# Nanobody design review: human SRSF11

The target was human serine/arginine-rich splicing factor 11 (SRSF11).

Target sequence: EVIQVTNVSPSASSEQMRTLFGFLGKIDELRLFPPDDSPLPVSSRVCFVKFHDPDSAVVAQHLTNTVFVDRALIVVPYAEG

Starting nanobody, numbered sequentially along the chain: QVQLVETGGGLVQPGGSLRLSCTASGFTFSSYAMYWVRQAPGKGLEWLSGISGSGGSTSYARSVKGRFTISRDNAKNTLYLQMNSLQPDDTAVYFCAKEGTEYGSTEVTLYWGQGTQVTVSS

This is the structural model for those sequences.
């Protein structure tokens, strides 16, 4: 299933995000907005992670308030739209 | 409250052009970066382009660089995407999105509208 990870440091890379969430399960897809090569100045990034196993997405939400790079992550389900 | 309304989608033939518009309200438009994203049937979200609040910096995904142009008119609270040389694999729902910025706010996530359908088919 898919999670939305917000309050991601603008200095964080997709590789760092993949490493962190990869400990929780196999990742089918990870997208960082804006992407790694964007020169756009932003105050934070948003990352979408699709896990192979939906149970990994539930476990990943426990990373909310974990400091990563320079700020605490907010991890929520991505289901509404 | 933040509202984004995309318009300008439609059916075009391969090689054609469309210009999308996104009208924004409920926030200080010039203070935030804006993005275009799309979602093709059965696919995940694809980030296409971004533009800084002032319009001074732009960024494009490799799949659209050279074909699509992002712009904004801050006096009209409107974001644009000029799409040229459209091909069938550009078929998708296109969304404009507002950067979310404040820690601890429900507004940290991207905001987007209902989208506008673009179909490229002979």
């Amino acid at each position: 299933e898919v999670i939305q990870v917000t309050n991601v440091s603008p200095s964080a890379s997709s590789e760092q995000m993949r490493t962190l969430f990869g400990f929780l399960g196999k990742i089918d897809e990870l997208r960082l907005f804006p992407p790694d090569d964007s020169p756009l100045p932003v105050s934070s990034r948003v990352c979408f992670v699709k896990f192979h196993d939906p149970d990994s997405a539930v476990v990943a939400q426990h990373l909310t308030n974990t400091v990563f790079v320079d700020r605490a992550l907010i991890v929520v389900p991505y289901a509404e739209g | 409250q933040v509202q984004l309304v995309e318009t300008g989608g439609g059916l075009v033939q391969p090689g054609g052009s469309l210009r999308l518009s996104c009208t924004a309200s409920g926030f200080t438009f010039s203070s935030y970066a804006m993005y275009w994203v799309r979602q093709a049937p059965g696919k995940g979200l694809e980030w296409l382009s971004g533009i800084s609040g002032s319009g001074g910096s732009t960024s494009y995904a490799r799949s659209v660089k050279g074909r699509f142009t992002i712009s904004r008119d801050n006096a009209k609270n409107t974001l644009y995407l000029q799409m040229n040389s459209l091909q069938p694999d550009d078929t998708a729902v296109y969304f404009c999105a507002k950067e979310g910025t404040e820690y601890g706010s429900t507004e940290v996530t991207l905001y987007w509208g209902q989208g506008t359908q673009v179909t490229v088919s002979s």

All structures and binding effects described here were predicted computationally, and none was measured in an experiment.

## Step 1: Y35W/E107Y/V108E

Combining Y35W in CDR1 with E107Y/V108E in CDR3 left predicted binding as poor as before. The mutations enlarged an aromatic side chain, added another and moved a negative charge along by one position. Neither this variant nor the starting nanobody could be placed reliably on the target, so there were no contacts to compare. The starting sequence remained the working design.

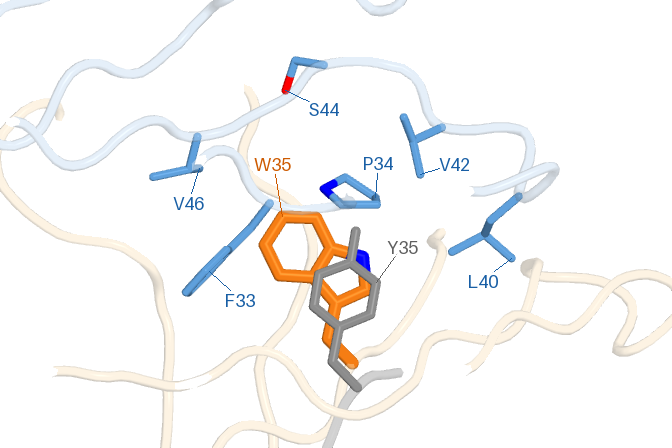
Y35W is shown with target Phe33, Pro34, Leu40 and Val46, with the old side chain in gray, the new one in orange and target residues in blue. Dashes in these pictures mark polar contacts in a single prediction; the description keeps to bonds found in a majority of the models.

## Step 2: S57I/E102Y

S57I in CDR2 and E102Y in CDR3 together improved predicted binding and were carried forward. The nanobody now took up a defined position, with Ile57 against Leu40 and Pro41 of a target loop and Tyr102 just grazing target Asn7. Isoleucine plausibly suited that nonpolar loop surface better than a small, polar serine, although the gain could not be assigned to either mutation alone.

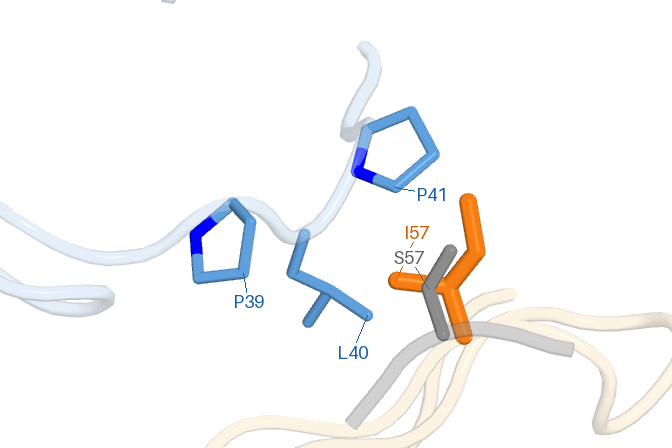
S57I is shown beside target Pro39, Leu40 and Pro41.

## Step 3: I57S/Y103T/E107Y/L110D

Reverting CDR2 with I57S while adding Y103T/E107Y/L110D in CDR3 probably reduced predicted binding, and the working design was kept. The variant had no dependable placement. It gave up Ile57, which had rested on target Leu40 and Pro41, and Leu110, which had covered target strand residues Val46 and Phe48. Binder Tyr103 and Glu107 had made no consistent contact, so lost hydrophobic packing was the likelier explanation.

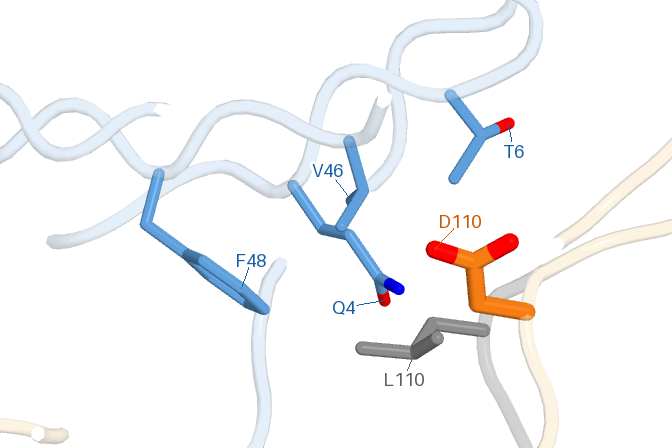
L110D is shown with target Gln4, Thr6, Val46 and Phe48.

## Step 4: E107Y/T109I/L110D

The CDR3 variant E107Y/T109I/L110D scored far below the working design and was dropped. Even with Ile57 retained, no clear binding mode emerged. Binder Thr109 had only brushed target Thr6 and Val76, whereas Leu110 had lain against target Val46 and Phe48. Putting a charge on that nonpolar patch could have been costly, but this combination did not isolate the effect.

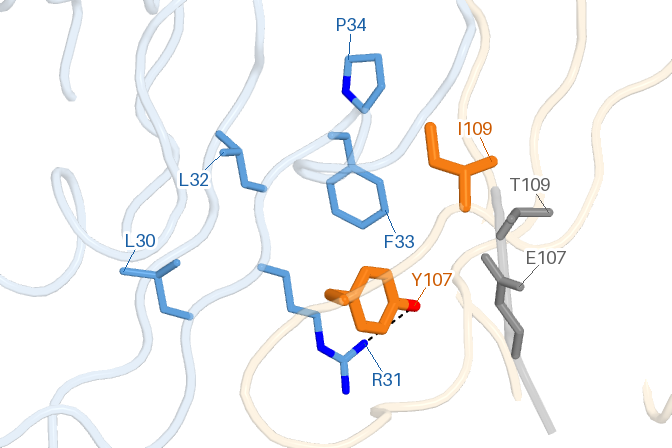
E107Y and T109I are shown with target Leu30 through Pro34, with the old binder superimposed on the new pose.

## Step 5: E107Y/V108E/L110D

E107Y/V108E/L110D, all in CDR3, gave a better predicted binder that became the working design. The contacts did not explain why. Binder Val108 had formed a backbone hydrogen bond to target Thr6 and Leu110 had packed against target Val46 and Phe48, yet none of the new residues touched the target consistently.

Asp110 was therefore not enough by itself to explain steps 3 and 4. This variant differed from that of step 4 only at positions 108 and 109, suggesting that neighboring CDR3 residues acted together, perhaps through loop shape.

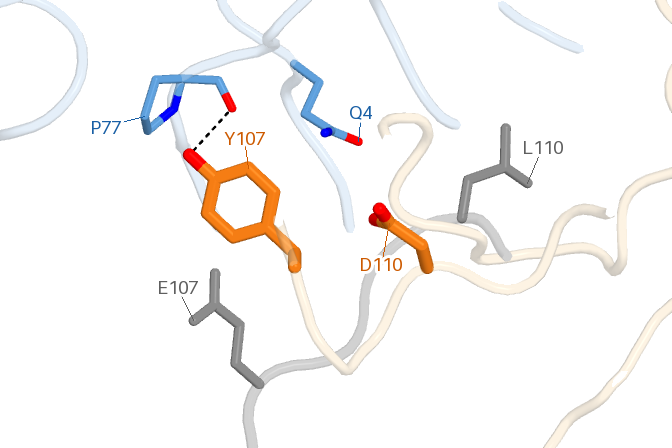
L110D and E107Y are shown with target Gln4 and Pro77, with the old binder overlaid on the new pose.

## Step 6: S52M/G100F/Y103L

S52M in CDR2 with G100F/Y103L in CDR3 was predicted to impair binding and was not kept. Binder Ser52 and Gly100 had only skimmed the target. Met52 now packed against target Pro41, while Phe100 reached target Thr6, Arg45 and Val46 and made backbone hydrogen bonds to Ser43 and Ser44. Binder Thr106 and Glu108 also met target Thr6 and Tyr78, respectively, but Leu103 lost the tyrosine's contact with target Val46.

The added contacts thus brought no net benefit. One possible reason was that glycine allowed a backbone shape that phenylalanine strained.

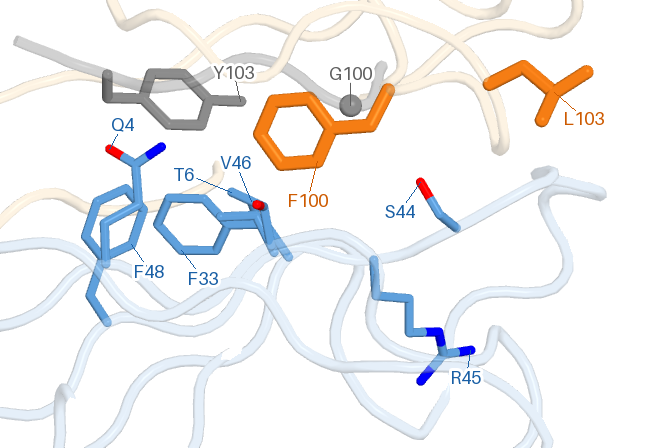
G100F and Y103L are shown with target residues including Thr6, Ser44, Arg45 and Val46.

## Step 7: S52I/I57T/G100Y

With S52I/I57T in CDR2 and G100Y in CDR3, predicted binding was reduced, so the working design stood. Binder Ile57 had spanned target Pro39, Leu40 and Pro41, but the variant could not be positioned with confidence. As in step 6, the small Ser52 and Gly100 had both been replaced by larger residues, hinting that at least one of these sites disfavored bulk.

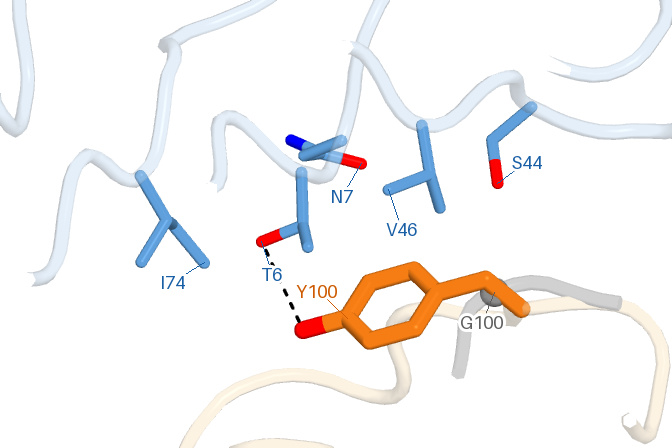
G100Y is shown with target Thr6, Asn7, Ser44, Val46 and Ile74.

## Step 8: A33T/A97V/Y103T/T109I

A33T in CDR1 plus A97V/Y103T/T109I in CDR3 scored above the working design and replaced it. Binder Ala33 had contacted target Leu40; Thr33 kept that contact, added target Val42 and hydrogen-bonded to the backbone of target Pro41. Its methyl and hydroxyl groups seemed well matched to a nonpolar loop with accessible backbone. In CDR3, Val97 made no regular contact, Thr103 lost the tyrosine's packing against target Val46, and Ile109 lightly touched target Thr6.

The nanobody also shifted. Its Trp47 met target Leu40, and Tyr102 gained packing against target Asn7 and a backbone hydrogen bond to target Ser43. Hydrogen bonds from binder Ser59 to target Ser38 and from binder Glu99 to target Ser43 disappeared. With so much rearranged, no single mutation could be credited.

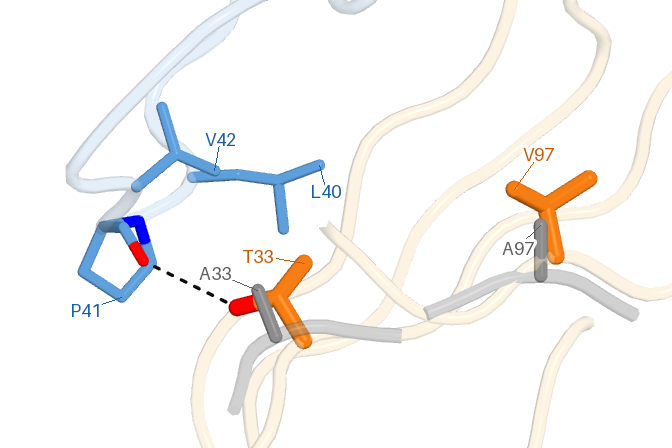
A33T and A97V are shown with target Leu40, Pro41 and Val42.

## Step 9: Y102E

The CDR3 reversion Y102E was a poorer predicted binder, so Tyr102 stayed. The tyrosine had lain against target Asn7 and Arg71, with a backbone hydrogen bond to target Ser43. Glutamate kept only Arg71, forming a salt bridge with it.

Elsewhere, binder Thr101 and Asp110 gained packing, but Leu45 lost its backbone hydrogen bond to target Arg31, Ile57 left target Pro41 and Tyr107 left target Thr6. The charge pair apparently could not replace the broad aromatic surface, which may have helped seat the whole nanobody.

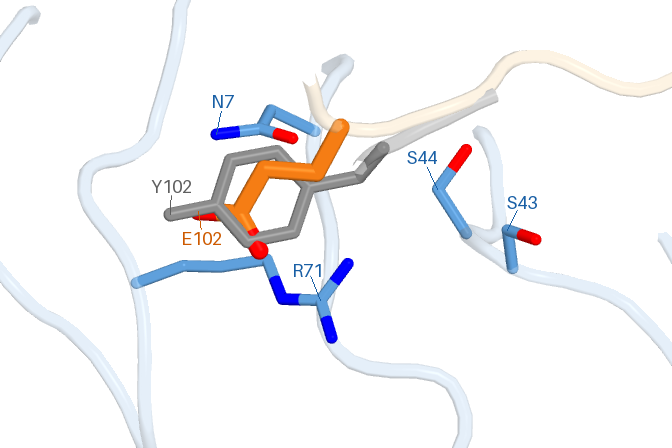
Y102E is shown with target Asn7, Ser43, Ser44 and Arg71.

## Step 10: T101I

T101I in CDR3 left predicted binding essentially unchanged and was not adopted. Both side chains made only glancing contact with target Ser43 and Ser44, although binder Gly100 gained a backbone hydrogen bond to Ser43. These polar serines presumably offered isoleucine little to pack against.

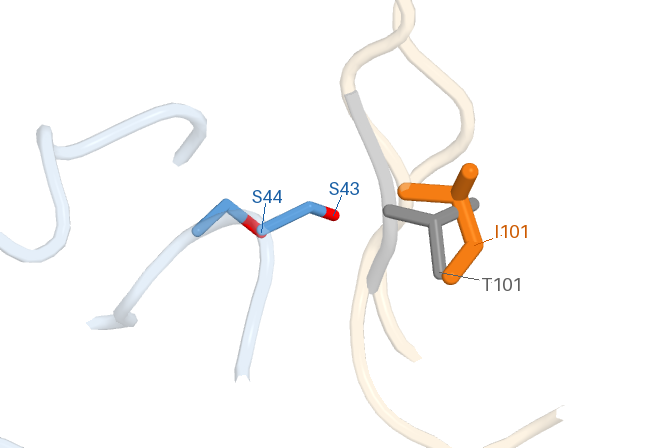
T101I is shown beside target Ser43 and Ser44.

## Step 11: Y35W

On its own, Y35W in CDR1 was predicted to improve binding slightly, and it joined the working design. Tyr35 had contacted target Pro34 and Leu40. Trp35 kept Pro34 and traded Leu40 for the target's strand residues Phe33 and Val46, so the larger ring probably covered this hydrophobic patch a little better. The same mutation had been part of the neutral combination in step 1, perhaps because it needed an established interface to help.

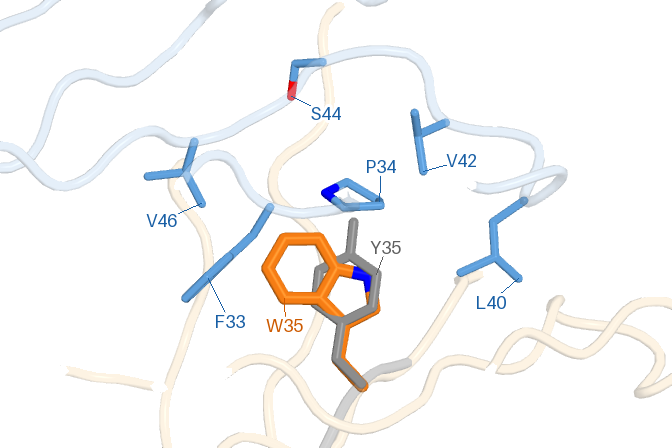
Y35W is shown with target residues including Phe33, Pro34, Leu40 and Val46.

## Step 12: I57T

The CDR2 mutation I57T scored about level with the working design, which kept Ile57. Threonine contacted target Pro39, Leu40 and Pro41 just as isoleucine had. Both are beta-branched, suggesting that a compact packing surface sufficed here, and that I57T was an unlikely cause of the decline in step 7.

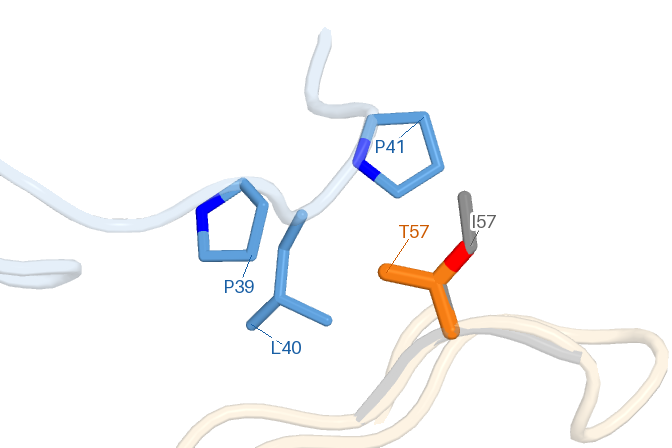
I57T is shown with target Pro39, Leu40 and Pro41.

## Step 13: G100Y/Y107G

G100Y/Y107G in CDR3 sharply reduced predicted binding and was discarded. Binder Tyr107, which made no steady contact when introduced, had by now settled against target Thr6, Asn7 and Ile74 and hydrogen-bonded to the Asn7 backbone. Gly107 retained only a faint contact with Ile74.

Tyr100 kept the glycine's backbone hydrogen bond to target Ser44 and took over packing against Thr6 and Asn7. Despite some gains elsewhere, binder Trp35 lost target Val46, Ile57 lost target Pro41 and Tyr102 lost its bond to target Ser43. Relocating the ring seemed to disturb the wider interface, though the effects of the two mutations could not be separated.

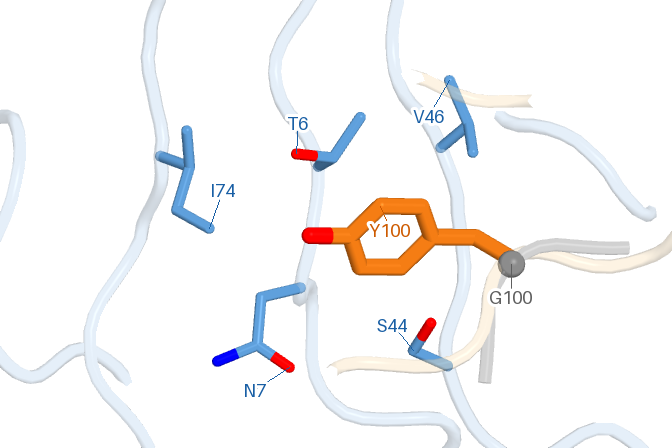
G100Y is shown among target Thr6, Asn7, Ser44, Val46 and Ile74.

## Step 14: G50W

G50W in CDR2 produced a far poorer predicted binder and was rejected. Gly50 had been in marginal contact with target Leu40, and with tryptophan there the nanobody no longer had a reliable placement. Binder Thr33, Trp47 and Ile57 already surrounded that leucine, so there was probably no room for a large ring.

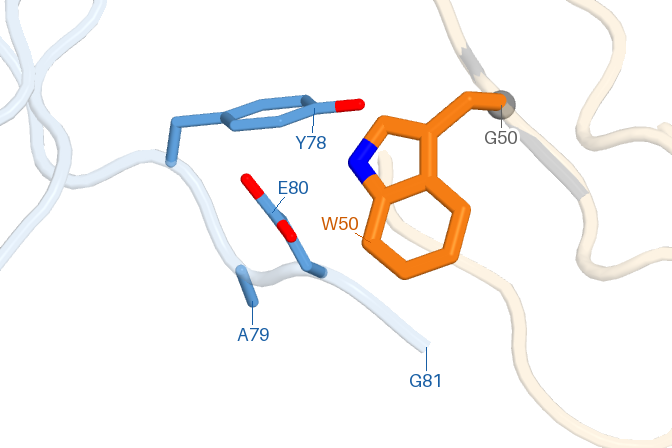
G50W is shown with target Tyr78, Ala79, Glu80 and Gly81, with the old binder superimposed on the new pose.

## Step 15: I57T/S105Y

After I57T in CDR2 and S105Y in CDR3, predicted binding was about the same, and neither was retained. Thr57 again preserved the contacts with target Pro39, Leu40 and Pro41, while neither residue at binder position 105 engaged the target steadily. Framework Phe95 and Trp112 gained contacts with target Glu80 and Gly81, respectively, and binder Tyr107 lost its hydrogen bond to target Asn7, with no evident net effect.

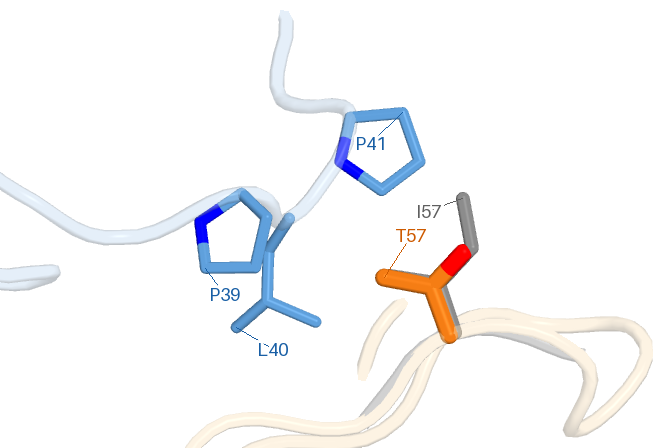
I57T is shown next to target Pro39, Leu40 and Pro41.

## The final design and what the predictions favored

The best design was the one reached in step 11, carrying A33T/Y35W/S57I/A97V/E102Y/Y103T/E107Y/V108E/T109I/L110D. It was a far better predicted binder than the start, and its interface was modelled with moderate confidence.

Final sequence: QVQLVETGGGLVQPGGSLRLSCTASGFTFSSYTMWWVRQAPGKGLEWLSGISGSGGITSYARSVKGRFTISRDNAKNTLYLQMNSLQPDDTAVYFCVKEGTYTGSTYEIDYWGQGTQVTVSS

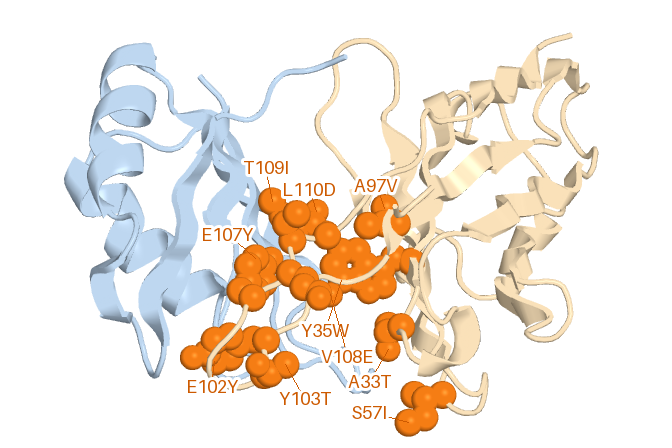
The final complex is shown with the target in pale blue, the binder in pale orange and side chains that differ from the start as orange spheres.

The predictions favored close, largely nonpolar packing around the target loop from Pro39 to Val42. Binder Thr33, Trp47, Ser52, Ile57 and Ser59 supplied it, with Thr33 adding a hydrogen bond and threonine serving about equally well at 57. On the target's hydrophobic patch at Phe33, Val46 and Phe48, tryptophan was slightly preferred to tyrosine at binder position 35, alongside framework Val37, Leu45, Trp47 and Trp112. Binder Gln39 and Asp110 hydrogen-bonded to target Glu80 and Gln4, respectively, though neither was tested alone.

In CDR3, the predictions favored aromatic side chains facing target Thr6, Asn7, Arg71 and Ile74. The evidence was direct for Tyr102, which scored above a salt-bridging glutamate, and came only from combined mutations for Tyr107.

The clearest things to avoid were tryptophan at binder position 50 and glutamate at 102. Every variant with an aromatic residue in place of Gly100 also scored lower, though each carried other mutations. Larger side chains at 101 and 105 brought no predicted benefit, and extra contacts alone were a poor guide to predicted binding.